# Side-chain replacements at the interface of an antibody Fv and a YebF family protein

The starting design is an antibody Fv set against a largely loop-built surface of its target, a YebF family protein from Enterobacterales.

Target: MIKIALTVFIMLMAFNSYASLPASSLACKDEAFKDAKKLLSFYRDNDDRIEIDDSIQPLARIKNPANKNQSFDVLEVWGTIYKGKYRMRLIYSTDSDCLLMGEEILEYANL

Starting design: VH: QVQLVQSGAEVKKPGASVKVSCKAFGYTFTYKSIHWVRQAPGQGLEWVGWINTDSGGTNYAQKFQGRVTMTRDTSISTAYMELSRLRSDDTAVYYCARTTNGFWSLGIWGQGTMVTVSS VL: DIQMTQSPSSVSASVGDRVTIACRASESISNYLNWYQQRPGKAPQLLIYAADNLESGVPSRFSGSGSGTDFTLTINSLQPEDFATYYCQQFYRMPWTFGGGTKLEIK

A model of the two together, with the target as the first chain:
């Protein structure tokens, strides 16, 4: 009885420990598009050939490195500056009304 | 679904102007540019120019500089191409087109607008 | 401006044939080349982007190759619906320019 209950408890704890974080909420998608456009506009200099893709990818949530009990939504938006492609990831607090906690932009050159 | 719907056919006399409209559906209009491409009867495709629908910035093929004006009205998701001082060799179908996501290739086309310039 | 030269200007072929269409740029354009199909009375449709990438929904019998100045569109096992005019187009820089077109007639 005690050994069976402990085994089940350990399996449930182990199962929970290995579970990946859920996909991000799309609650901040409108903010993500605006923030991505602003971020890409900063990179474009004088090049007016800027476009934002009209799709958004929710990624897995990430934990706050400063507070392990808090997670963040991560929304991925792509854009272009002519032949240059840019991956932008916008990071929002789940505890605040779309408070931007961080942003990432990476240029992928077309070869 | 994403689509571009153009205004109807036009018949004009030499020296007049024409303004073709292109209404966008199914996406955020200011995130994608609009290109204009024309095709004279029995002829190939010719790029006329491009407009950034957000900024209103334009770039025109040299052949059309001084005669073409591209504008947009973001409140109704509509782009315009106006061609002035028309001559008979401006007779063509005029297409608006939008790029695909992630590439500057024209994946979405309007149905075309026939502009006939005759004396 | 970058001049785009297509050859041949027309070709007649039978259903099931393999057809190749050439496009040459007046200067190197890397892989910044698109291919379009235009059926009679219709707007152009994108087939191939960036030299060799098949657009979504385009049959796999279409393929593109080349880089620099010399490009090829290939249609394997020609079908009746492939009766159309084909255009190459460079997007290396503005102004964008098209090839003169290749009219494919099916016997």

Numbering is sequential along each chain and follows no antibody convention. All structures, gains, losses and neutral results here are computed estimates, not measurements.

The heavy-chain loops follow the acidic target segment from D48 to D54 and reach F33 and K37 on a target helix. The light-chain loops meet mainly target Y82 and K83.

## 1. Heavy-chain T99R

Heavy-chain T99, in CDR-H3, hydrogen-bonds to target E51. With arginine here, predicted affinity is far lower, and the starting design remains the running best. The variant cannot be placed reliably on the target, so no contacts explain the loss. The long side chain may lack room in these surroundings.

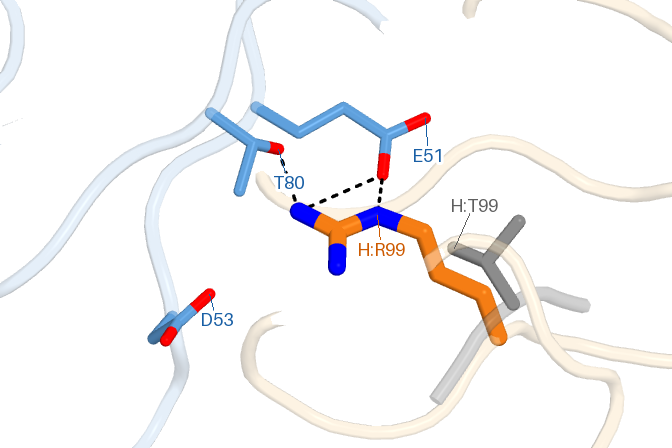
Heavy-chain T99R near target E51, D53 and T80, with the old side chain gray, the new one orange and target residues blue. Each close-up shows one of several predicted models, with close polar atoms joined by dashes; a bond that most other predictions lack is treated as absent in the text.

## 2. Light-chain Y92D

In CDR-L3, light-chain Y92 hydrogen-bonds to target K83 through its backbone. Aspartate comes out ahead in the prediction and is carried forward. It keeps that bond and adds a salt bridge to K83, so the gain probably comes from pairing the lysine with an opposite charge.

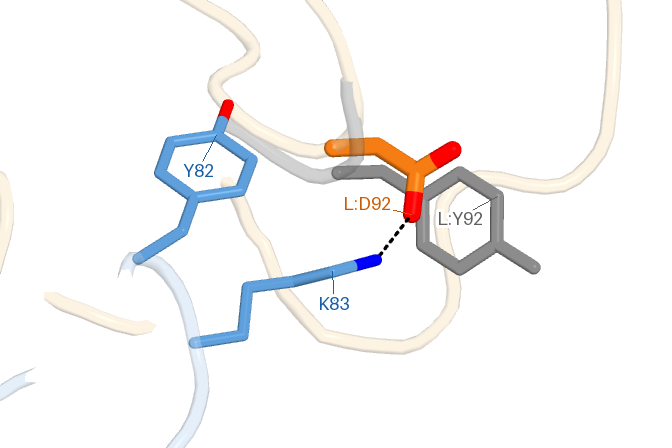
Light-chain Y92D beside target Y82 and K83.

## 3. Heavy-chain S33L

Heavy-chain S33, in CDR-H1, bonds to target E51 through both backbone and hydroxyl. The leucine variant is superior by the score and becomes the running best. Leucine retains the backbone bond and rests against target R49 and E51. Covering their aliphatic stems apparently outweighs several lost polar contacts, including the salt bridge from heavy-chain K32 to target E51.

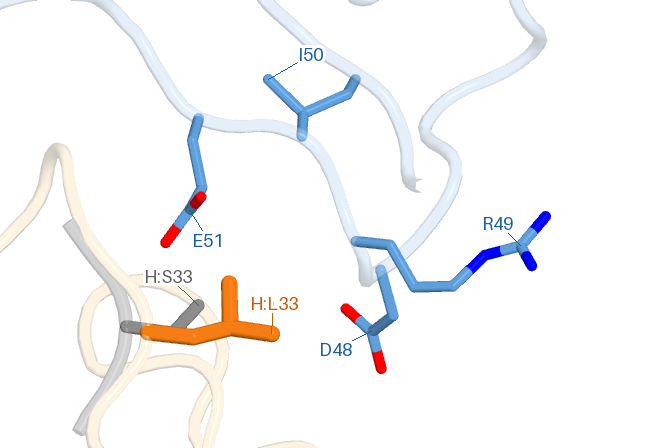
Heavy-chain S33L with target D48, R49, I50 and E51.

## 4. Heavy-chain L33R

Arginine replaces the leucine lying against target R49 and E51. The variant falls far behind in the prediction, so leucine stays. Arginine nevertheless forms a salt bridge with target E51 and hydrogen-bonds to the target backbone from D48 to I50. These bonds may not repay the cost of confining a large cation beside target R49.

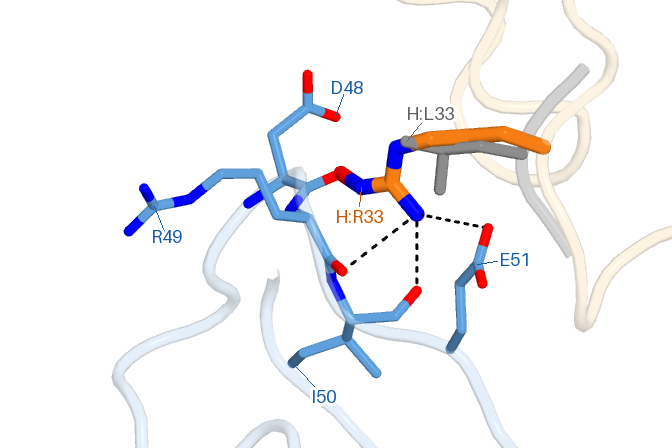
Heavy-chain L33R alongside target residues D48 to E51.

## 5. Heavy-chain L33Y + heavy-chain W104I

Heavy-chain L33 covers target R49 and E51, while heavy-chain W104, in CDR-H3, contacts target I81 and Y82 and bonds to the Y82 backbone. Replacing both gives much lower predicted affinity, and neither replacement is kept.

Tyrosine bonds to the target D48 backbone, whereas isoleucine meets target K83 and L111 and lacks the indole's hydrogen bond. Crowding at position 33, loss of the tryptophan, or both could be responsible.

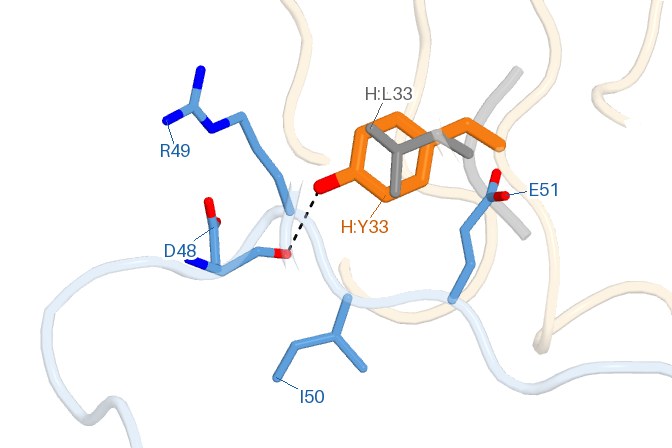
Heavy-chain L33Y with target D48, R49, I50 and E51.

## 6. Heavy-chain Y31M

Heavy-chain Y31, in CDR-H1, nestles against target F33, K37 and I52 and shares a main-chain hydrogen bond with I52. Methionine is inferior by the score and is set aside. It keeps all these partners, although heavy-chain L33 loses touch with target R49. The contacts offer no clear explanation.

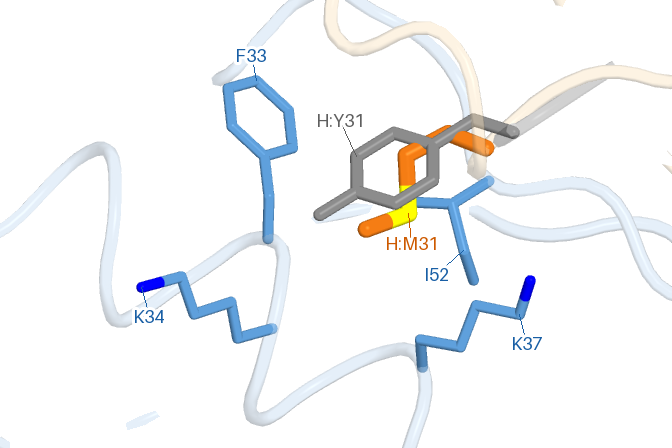
Heavy-chain Y31M among target F33, K34, K37 and I52.

## 7. Heavy-chain G102D

The backbone of heavy-chain G102, in CDR-H3, hydrogen-bonds to target D53. Predicted affinity is lower with aspartate, so glycine remains. The bond disappears, and the new side chain only grazes target K85. A carboxylate is probably unwelcome near target D53, and the loop may need glycine's conformational freedom.

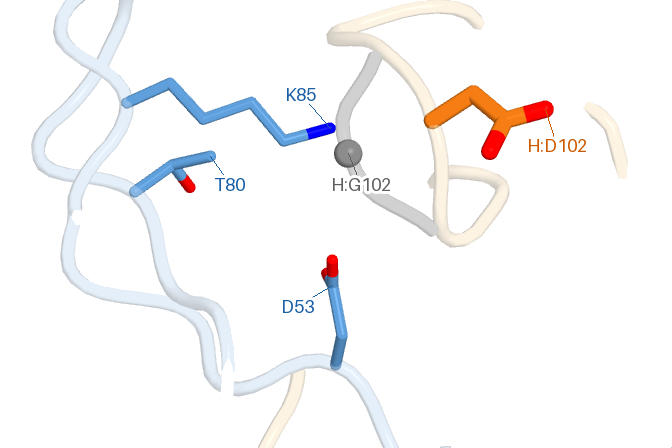
Heavy-chain G102D with target D53, T80 and K85.

## 8. Heavy-chain T99R + light-chain W96I

Heavy-chain T99 bonds to target E51, and light-chain W96, in CDR-L3, leans on target Y82. Together the replacements come out ahead in the prediction, and both enter the running best.

Arginine lies along target E51 and T80, forming a salt bridge with the first and a hydrogen bond with the second. Isoleucine scarcely reaches target Y82. Removing the tryptophan may make room that arginine lacked in variant 1. However, light-chain Y92D and heavy-chain S33L are also present now, so neither new replacement can take the credit alone.

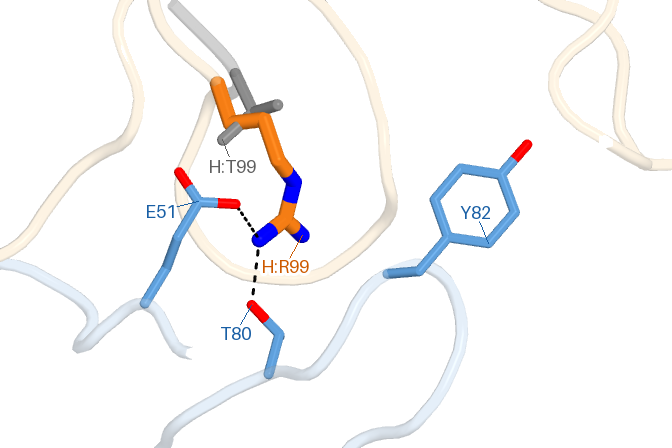
Heavy-chain T99R with target E51, T80 and Y82.

## 9. Heavy-chain R99D + light-chain R93I

Heavy-chain R99 engages target E51 and T80, while light-chain R93, in CDR-L3, bonds through its backbone to target Y82. The pair is inferior by the score and is dropped. Aspartate puts negative charge beside target E51, and isoleucine merely brushes Y82. Trading a salt bridge for repulsion is a plausible cause, though the two effects are not separated.

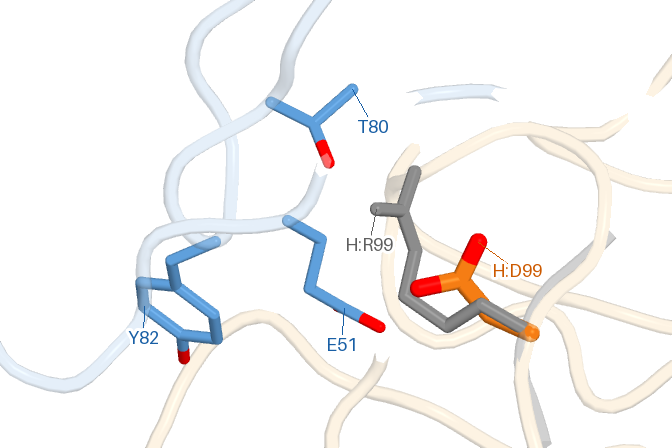
Heavy-chain R99D near target E51, T80 and Y82.

## 10. Heavy-chain N101H

In CDR-H3, heavy-chain N101 sits against target D53 and D54 and bonds to the latter's backbone. Histidine comes out behind in the prediction, leaving asparagine in place. The ring finds no lasting contact, and neighbouring heavy-chain G102 loses its bond to target D53. The compact amide seems to help seat this loop.

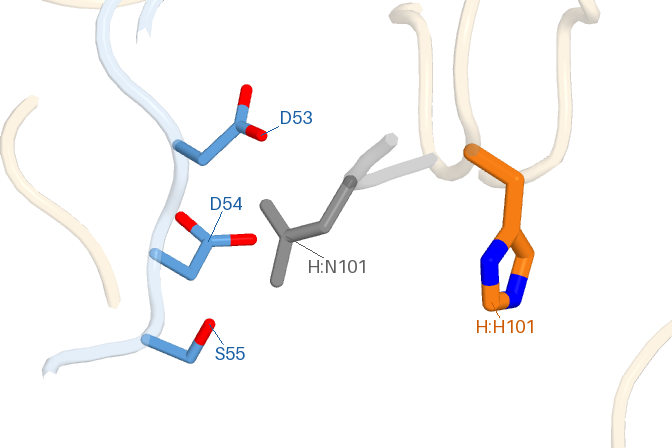
Heavy-chain N101H with target D53, D54 and S55.

## 11. Heavy-chain Y31L

Leucine replaces the tyrosine resting on target F33, K37 and I52. Predicted affinity is essentially unchanged, and the running best keeps tyrosine. Leucine contacts target F33, I52 and D54 and preserves the main-chain bond, suggesting that an aromatic ring is dispensable in this background.

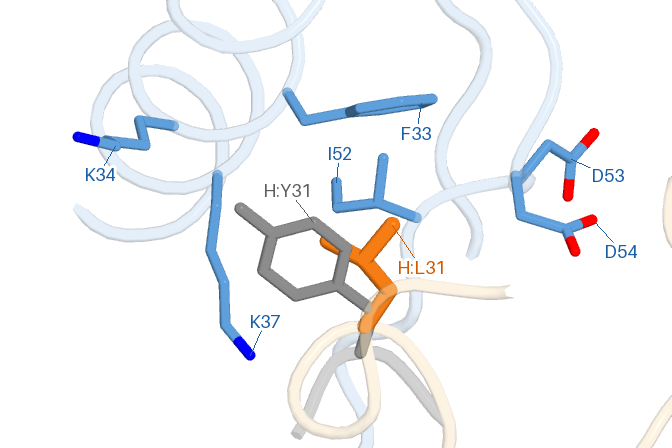
Heavy-chain Y31L among target F33, K37, I52 and D54.

## 12. Heavy-chain Y31M

Methionine again replaces the tyrosine against target F33, K37 and I52, now with the replacements of variant 8 present. It comes out about level in the prediction and is not adopted. The same partners and main-chain bond persist. The contrast with variant 6 suggests that tolerance here depends on the rest of the interface.

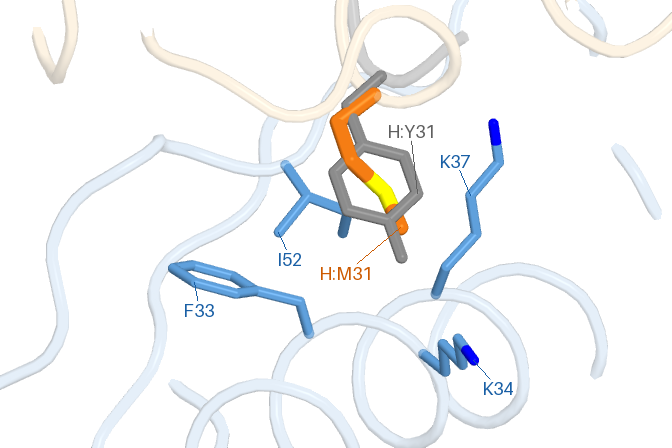
Heavy-chain Y31M beside target F33, K34, K37 and I52.

## 13. Light-chain R93S

Light-chain R93 reaches target Y82 through a backbone hydrogen bond. Serine is roughly equal by the score, so the running best stands. Only a glancing contact with Y82 remains, which implies that this position contributes little.

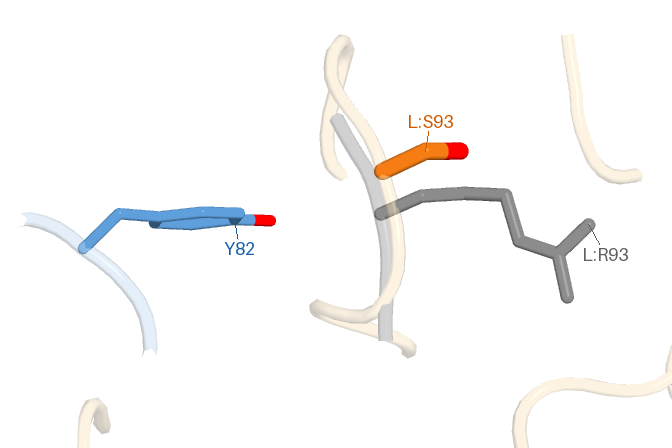
Light-chain R93S beside target Y82.

## 14. Heavy-chain K32R + heavy-chain G57N

Heavy-chain K32, in CDR-H1, touches target E51 and forms a salt bridge with target D53. Heavy-chain G57, in CDR-H2, hardly meets target D48. The double replacement lowers predicted affinity and is discarded.

Arginine adds a salt bridge to target D54 and a bond to the target I52 backbone, while asparagine bonds to target D48. Heavy-chain N52 and N101, however, lose close packing with target D48 and D54 respectively. The new contacts may come at the expense of better ones, but neither replacement can be singled out.

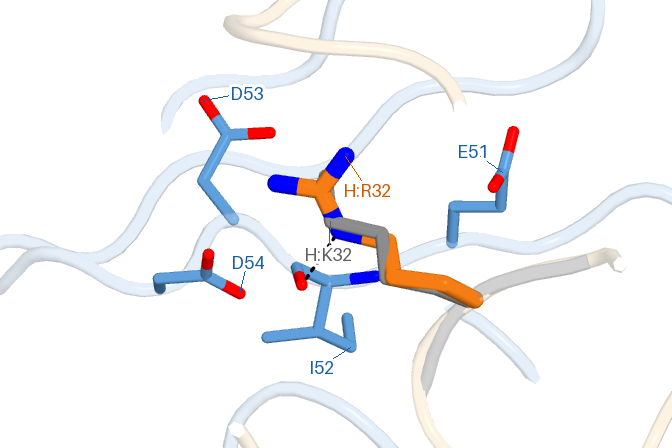
Heavy-chain K32R with target E51, I52, D53 and D54.

## 15. Heavy-chain Y27P

Heavy-chain Y27, in CDR-H1, makes only marginal contact with target D54. Proline is far inferior by the score and is rejected. It has no persistent target contact; nearby, heavy-chain T30 loses its bond to target K37, and heavy-chain K32 releases target E51 and D53. Proline probably distorts the loop, or removes support that the tyrosine provides.

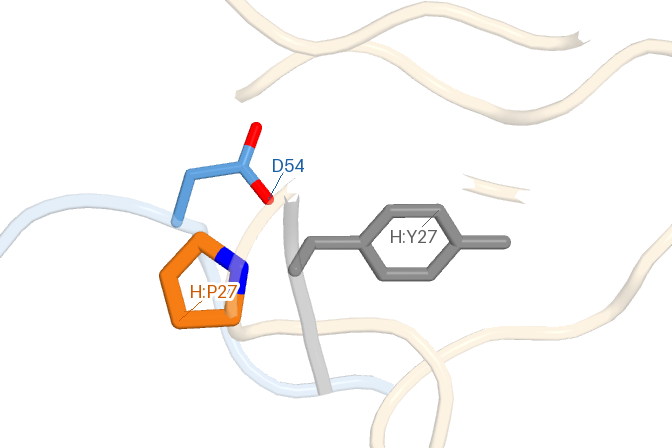
Heavy-chain Y27P near target D54.

## The resulting design

Variant 8 is the overall best, with far higher predicted affinity than the starting design and a confidently modelled interface. It carries heavy-chain S33L + T99R and light-chain Y92D + W96I.

Final design: VH: QVQLVQSGAEVKKPGASVKVSCKAFGYTFTYKLIHWVRQAPGQGLEWVGWINTDSGGTNYAQKFQGRVTMTRDTSISTAYMELSRLRSDDTAVYYCARRTNGFWSLGIWGQGTMVTVSS VL: DIQMTQSPSSVSASVGDRVTIACRASESISNYLNWYQQRPGKAPQLLIYAADNLESGVPSRFSGSGSGTDFTLTINSLQPEDFATYYCQQFDRMPITFGGGTKLEIK

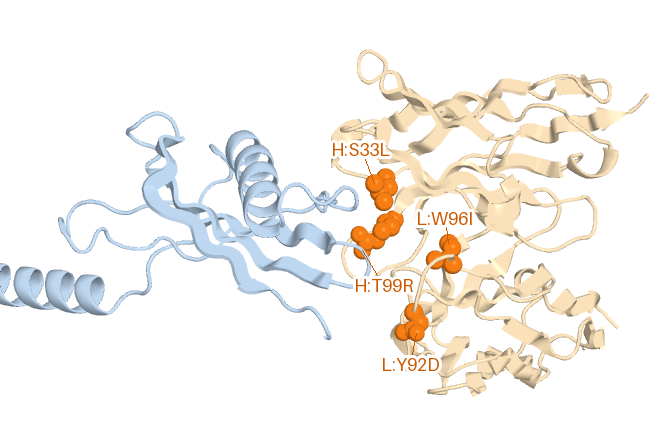
The final complex, with the target pale blue, the binder pale orange and side chains that differ from the start as orange spheres.

## What the target asks of a binder

The predictions favor well-placed complementary charges: light-chain D92 against target K83, and heavy-chain K32, R98 and R99 against target D53, D54 and E51 respectively. Heavy-chain R99 is favored only in a design that also carries light-chain I96.

They also favor a medium-sized hydrophobic side chain at heavy-chain 33, and tyrosine or, in the final background, leucine or methionine at heavy-chain 31 against target F33 and I52. Heavy-chain N101 and G102 are best kept for their backbone-mediated bonds. Heavy-chain N52 and S55 supply hydrogen bonds to target D48, while heavy-chain W104 and CDR-L3 hold target Y82.

On the heavy chain, the predictions discourage arginine at 33, proline at 27, histidine at 101, and aspartate at 102 and probably 99. Additional polar contacts alone do not ensure higher predicted affinity, and preserving the loops' fit appears to matter as much.